Editing a minibinder against a SnoaL-like protein

The target is a SnoaL-like domain-containing protein from Acinetobacter gerneri.

Target sequence: MKQFDLKQRAIEFLGLITQGEIQQAYADYAAENMIHHNAYFKGDRESLKNGMLANDQLFPHKIYDVKHVYQDQETVIVHAHLRFEIDDIGMNVIHICRFEQAKIVELWDIGQTIPTEKLNENGVF

Starting binder: MFTERERRRFEFQIRVLRDYVRLMGGNPDGMTDEELVRFMRRKFPEIGRLYRRLLRYIRERDQ

The two are predicted to dock like this:
């Protein structure tokens, strides 16, 4: 019986993306028929990949700090602090990766800008 | 005042940003560089530090 560590595979995919290794991330982790739900791009695999490539050209030194990882069956949820530069306050982000075997077939990303005014005393993580 | 290498970097970033707007389904080709940056700031405000740098560069370039 073949088992994959899906939490680790999701973290590896997102890490490669934020380190600028988008071609490798997609080659190793994204199914050919992957779809996604980012509201700003067309829903096919290549449209999101091209958006990630453009984003990397704008921000080649992003930091992706994983806070929590959850799994329900073949779906992994990664809760992270994304900064576009070291001095950035960043974003609170959720990535949801649904796998078939070792490959992501469906991806959601949800982000919330972290405000400079800290109204919520509990923070956002 | 910007060095020649800094100017080339900003011009590259403006080109990438124009492509990014196109990928998002926008129509960037009729926009000035300043209009482009302001459009993206409205749509994607979380990277405001980049927009401030680009706007400063564009305004100095265009004087």
């Amino acid at each position: 019986m073949k088992q994959f560590d899906l939490k680790q595979r999701a973290i590896e995919f997102l890490g490669l993306i934020t380190q600028g290794e988008i071609q490798q991330a997609y080659a190793d982790y994204a199914a050919e028929n992957m779809i996604h739900h980012n509201a700003y791009f067309k829903g096919d695999r290549e449209s999101l990949k091209n958006g990630m490539l453009a984003n990397d050209q704008l921000f080649p030194h992003k930091i992706y700090d994983v806070k929590h990882v959850y799994q329900d069956q073949e779906t992994v949820i990664v809760h992270a602090h994304l900064r576009f530069e070291i001095d950035d306050i960043g974003m609170n982000v959720i990535h949801i990766c649904r796998f078939e075997q070792a490959k992501i077939v469906e991806l959601w990303d949800i982000g919330q800008t972290i405000p400079t005014e800290k109204l919520n005393e509990n923070g956002v993580f | 005042m910007f060095t020649e290498r800094e100017r080339r970097r900003f011009e590259f970033q403006i080109r990438v940003l124009r492509d990014y707007v196109r990928l998002m389904g926008g129509n960037p080709d009729g926009m000035t560089d300043e209009e482009l940056v302001r459009f993206m700031r409205r749509k994607f405000p979380e990277i405001g530090r980049l927009y401030r740098r680009l706007l400063r560069y564009i305004r100095e370039r265009d004087q």

Every structure and outcome here is a computer prediction, untested by experiment.

What does K43H do to the starting binder, our first parent? Predicted binding stays about the same. K43, in the binder's helix 2, only grazes target Y40, so losing that touch seems to cost little. The parent is kept.

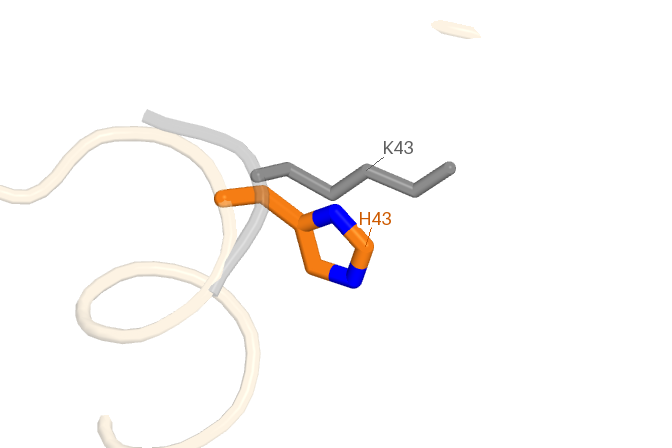
K43H, with the old side chain gray and the new one orange; target residues, blue in close-ups, are too distant to appear here. The close-ups each come from a single predicted structure, whose polar contacts are dashed; some don't hold up in repeat predictions, and the text doesn't count them.

What happens with E46A and I47V? The modelled interaction gets much weaker. In the parent's loop before helix 3, E46 rests against target M91, and I47 against target F59 and F84. The mutant cannot be placed reliably, so any explanation is a guess, but both edits shorten side chains that reach hydrophobic surface.

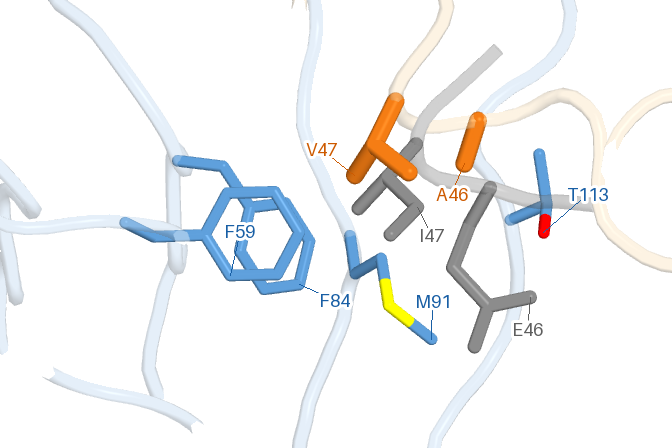
E46A and I47V, with target F59, F84, M91 and T113.

How about T32S with E46F? Computed binding goes up, and this mutant becomes the parent. Binder position 32 has no lasting contact either way. F46 keeps target M91 and adds F84, while binder F44 gains target Y40 and binder L50 gains target L58. An aromatic ring probably suits this greasy patch better than a charged glutamate, though the edits are not tested separately.

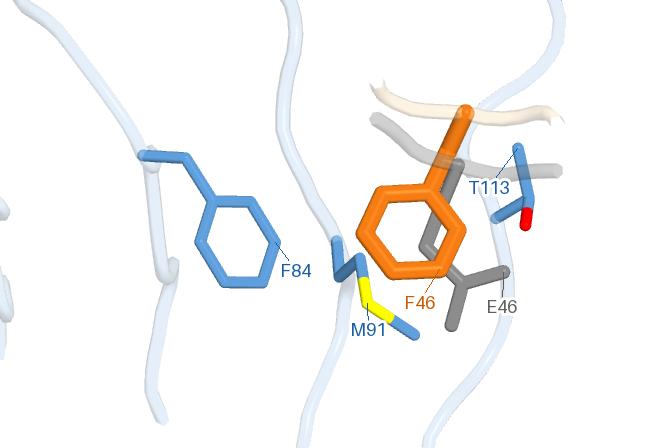
E46F, with target F84, M91 and T113.

What follows from pairing Y20F with K43H? Predicted binding is weaker. Y20, in the binder's helix 1, lies against target F41, G51, A54 and L58 and hydrogen-bonds to N55. Without the hydroxyl, F20 still touches target N55 but loses the bond, along with G51 and L58. Binder H43 merely brushes target Y40 and was neutral earlier, making Y20F the likelier cause.

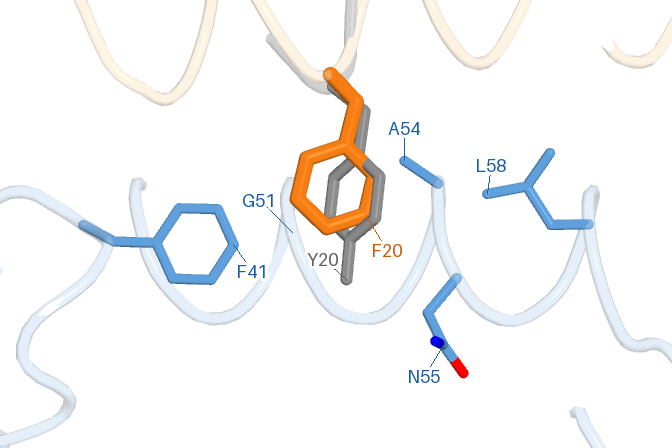
Y20F, with target F41, G51, A54, N55 and L58.

How do L17E and L23K fare? Computed binding goes down sharply. In the parent's helix 1, L17 meets target L58, and L23 meets target F41 and N50. The mutant has no dependable bound arrangement, but charges would plausibly be unwelcome at these largely nonpolar contacts.

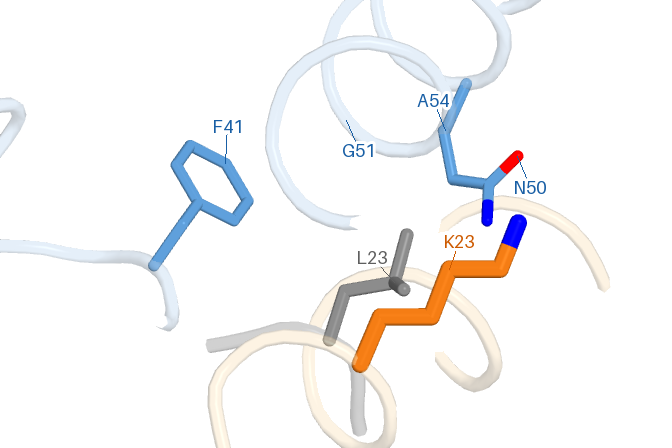
L23K laid onto the parent's pose, with target F41, N50, G51 and A54.

What about Q13N and I47L? The modelled interaction gets much stronger, and both edits are carried forward. In helix 1, N13 settles against target L58, which Q13 only skimmed. L47 keeps target F59 and F84, while binder F46 trades target F84 for Y40. A shorter amide and a differently branched side chain may fit more snugly, but neither can be credited alone.

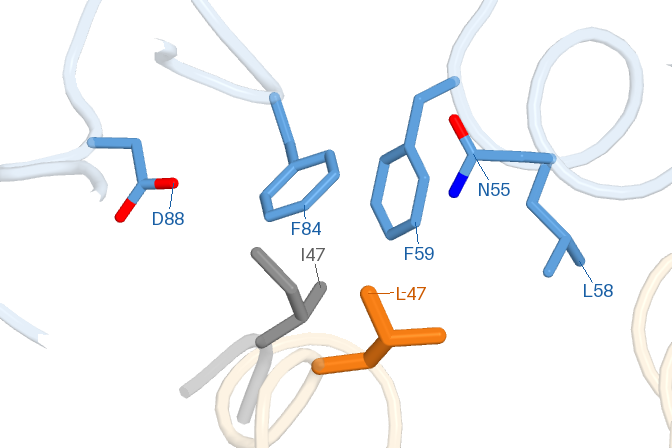
I47L, with target N55, L58, F59, F84 and D88.

What if Y20F comes with T3S? Predicted binding is much weaker. Binder position 3 has no stable contact before or after. F20 touches the same target residues as Y20 but cannot hydrogen-bond to N55, which again suggests that the hydroxyl matters.

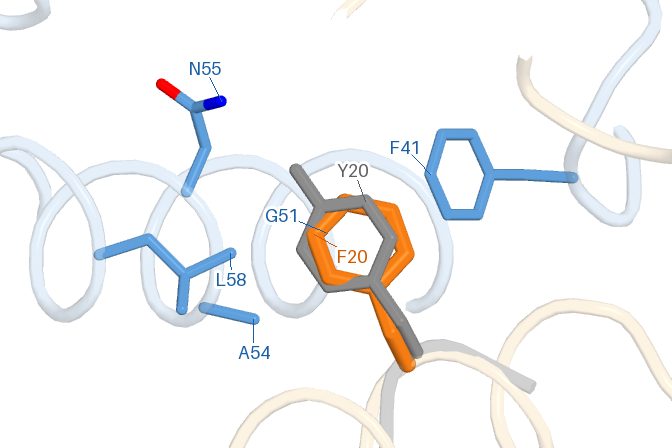
Y20F among target F41, G51, A54, N55 and L58.

And T3S with G30D? Computed binding goes down. Neither binder loop position holds onto the target in parent or mutant, so the contacts do not explain the loss.

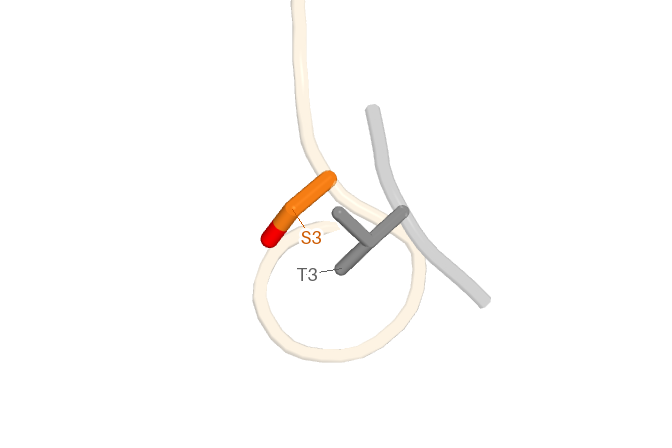
T3S, with no target residue near enough to draw.

What do R9E and Y20F do together? They make the modelled interaction much weaker. R9, in helix 1, hydrogen-bonds to the backbone of target Q57 and L58. Glutamate cannot donate such bonds, and E9 loses contact. F20 again gives up the bond to target N55, so both edits may contribute.

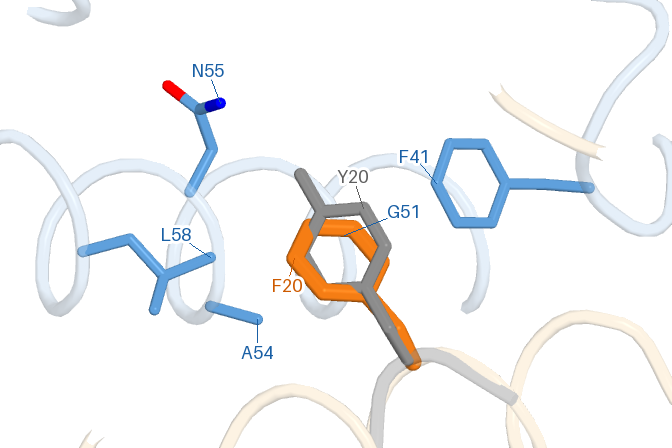
Y20F beside target F41, G51, A54, N55 and L58.

How does the mutant with L47V and R49K compare? Its predicted binding is far weaker. Yet V47 still meets target F59 and F84, and K49, in helix 3, keeps the salt bridge to target D87. Binder F46 shifts from target Y40 back to F84. The contacts explain little, though valine may be too short here, as both mutants carrying it fare poorly.

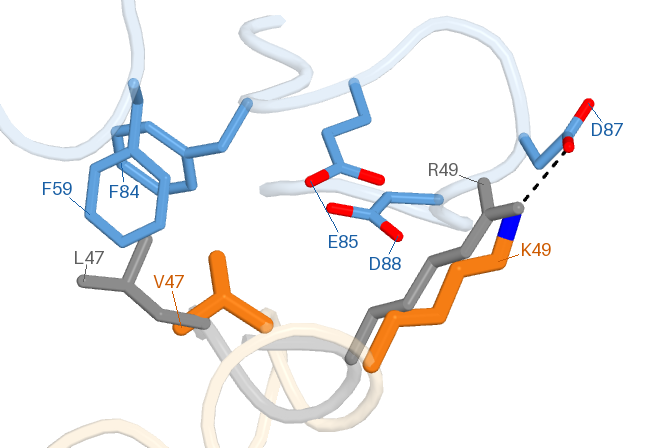
L47V and R49K, with the parent laid onto the mutant's pose, beside target F59, F84, E85, D87 and D88.

What comes of R9N with N13I? Computed binding drops steeply. The parent's R9 bonds to the backbone of target Q57 and L58, and its N13 sits against target L58. Asparagine may lack the reach of R9, but the mutant's placement is too uncertain to tell.

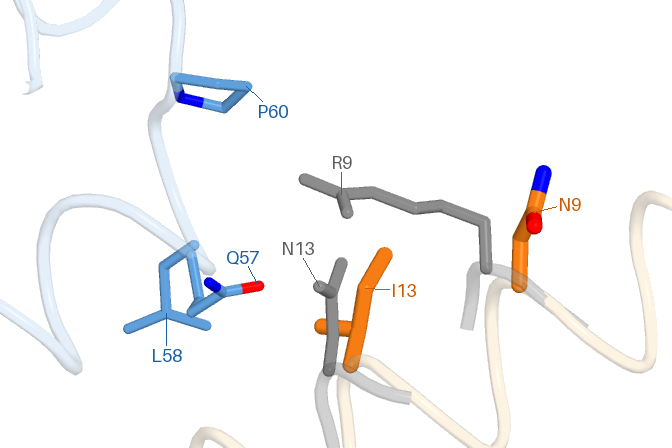
R9N and N13I, with target Q57, L58 and P60.

What is the effect of F12M and K43L? The modelled interaction gets far weaker. The ring of F12, in helix 1, leans on target Q57, which flexible M12 hardly reaches, and L43 loses the faint touch on target Y40. Binder Y20 also loses target N55, hydrogen bond included, and binder F46 swaps target Y40 for F84. Although binder L17 gains target L58, this wider shift may account for the loss.

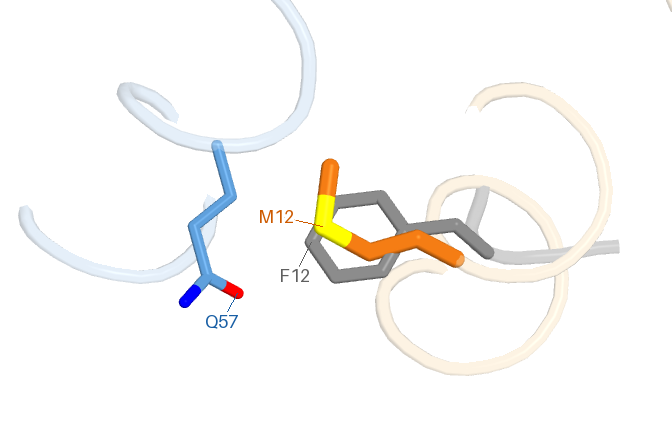
F12M, with target Q57.

What does F10Y do alone? Predicted binding is stronger, making this the new parent. Neither ring at this helix 1 position makes lasting contact with the target. Binder R49 gains target D88 and binder F46 loses target T113, so the benefit may be indirect, but its cause is unclear.

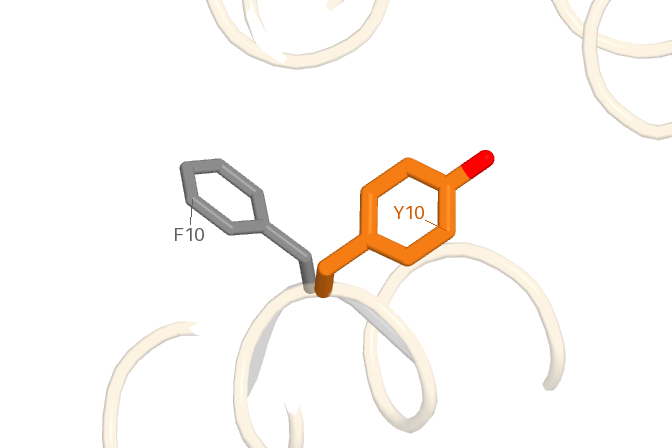
F10Y, with no target residue near enough to draw.

How about M24V with F46L? Computed binding goes down a long way. M24, in helix 1, spans target Y40 and F41, but V24 reaches only F41. L46 likewise keeps target M91 and loses Y40. Binder P45 picks up target Y40, while binder Y20 loses its hydrogen bond and binder R49 lets go of target E85 and D88. The smaller side chains probably cover this surface less well.

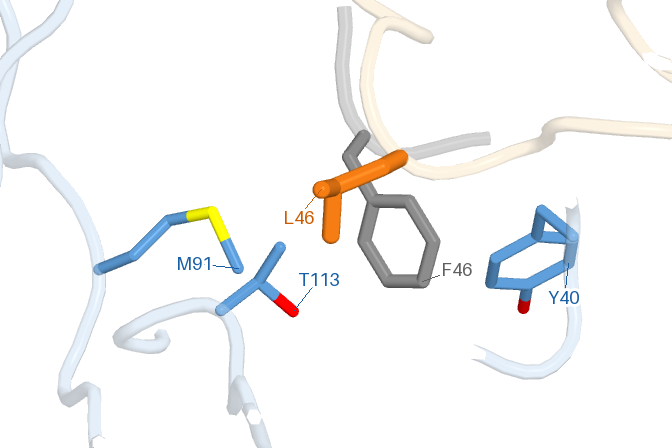
F46L, with target Y40, M91 and T113.

What happens with L23A alone? Predicted binding is much weaker. A23 still touches target F41 and N50, and binder R49 loses target D88. A methyl group buries far less surface than leucine, so hydrophobic bulk probably matters here even when the partners stay the same.

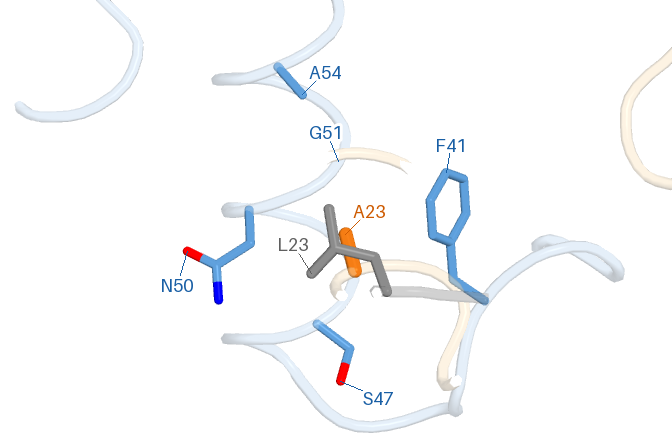
L23A, with target F41, S47, N50, G51 and A54.

What does R53P change? The modelled interaction weakens greatly. The salt bridge from R53 to target E85 disappears, and binder F46 loses target Y40. Proline may also distort helix 3, so lost charge need not be the whole explanation.

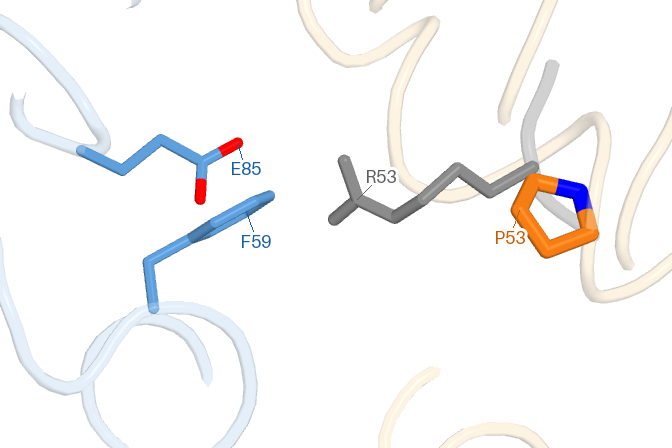
R53P, with target F59 and E85.

How do K43Q and R49N fare? Computed binding goes down. Q43 grazes target Y40 just as lysine does. R49 forms salt bridges with target E85 and D87 and touches D88, whereas N49 only hydrogen-bonds to D88. A neutral amide is probably a poorer partner for this acidic loop.

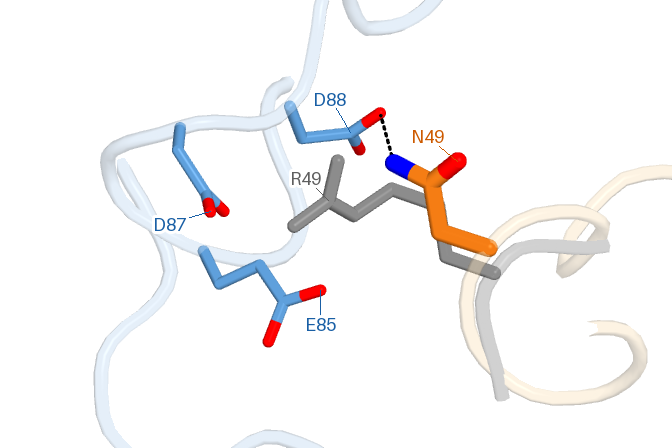
R49N, with target E85, D87 and D88.

What about V16Q with R49Y? Predicted binding is far weaker. The parent's V16, in helix 1, nestles among target A54, Q57 and L58, while its R49 pairs with the acidic loop. No trustworthy placement emerges for the mutant. A larger polar residue at 16, the lost charge at 49, or both could be responsible.

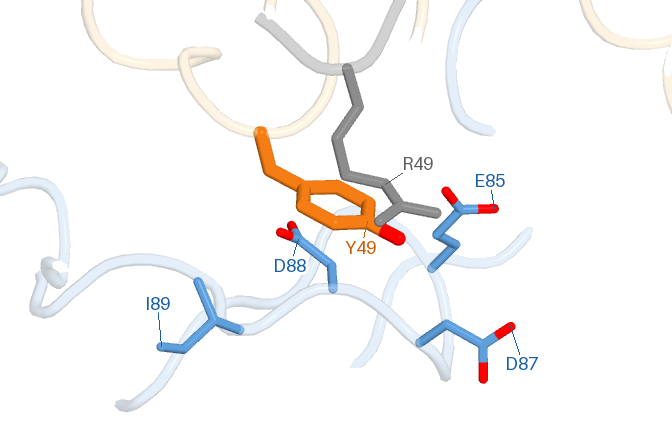
R49Y, with target E85, D87, D88 and I89.

The best design carries F10Y, Q13N, T32S, E46F and I47L. Its predicted binding is much stronger than the starting binder's, and its interface is modelled with confidence.

Final binder: MFTERERRRYEFNIRVLRDYVRLMGGNPDGMSDEELVRFMRRKFPFLGRLYRRLLRYIRERDQ

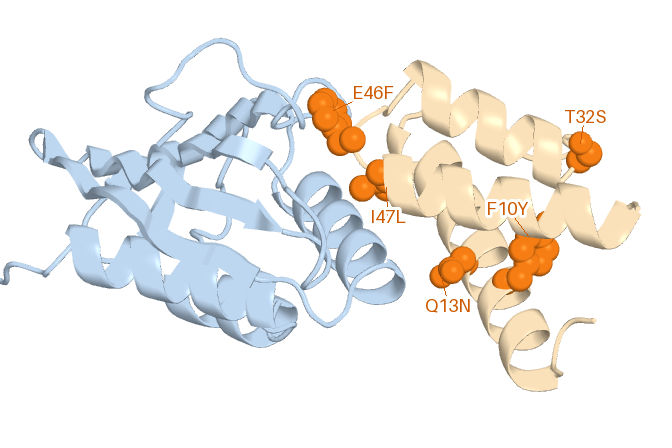
The final complex, with the target pale blue, the binder pale orange and side chains that differ from the start as orange spheres.

Against this target, the predictions favor a largely hydrophobic face on binder helix 1: an aromatic F12 against target Q57, a compact V16 against target A54 and L58, a bulky L23 against target F41, and a long M24 across target Y40 and F41. Binder N13 fits beside target L58. Position 20 favors tyrosine, whose hydroxyl bonds to target N55, and so does position 10, for no evident reason.

They also favor aromatic binder residues at 44 and 46, covering target Y40 and M91, and leucines at 47 and 50, covering target L58, F59 and F84. Binder arginines at 49 and 53 supply positive charge for target E85 and D87.

The clearest things to avoid in the binder are alanine at 23 and proline at 53. On the less certain evidence of paired edits, the predictions also disfavor removing the Y20 hydroxyl, replacing R9, F12 or R49, shrinking positions 24, 46 or 47, and putting polar or charged side chains at 16, 17 or 23.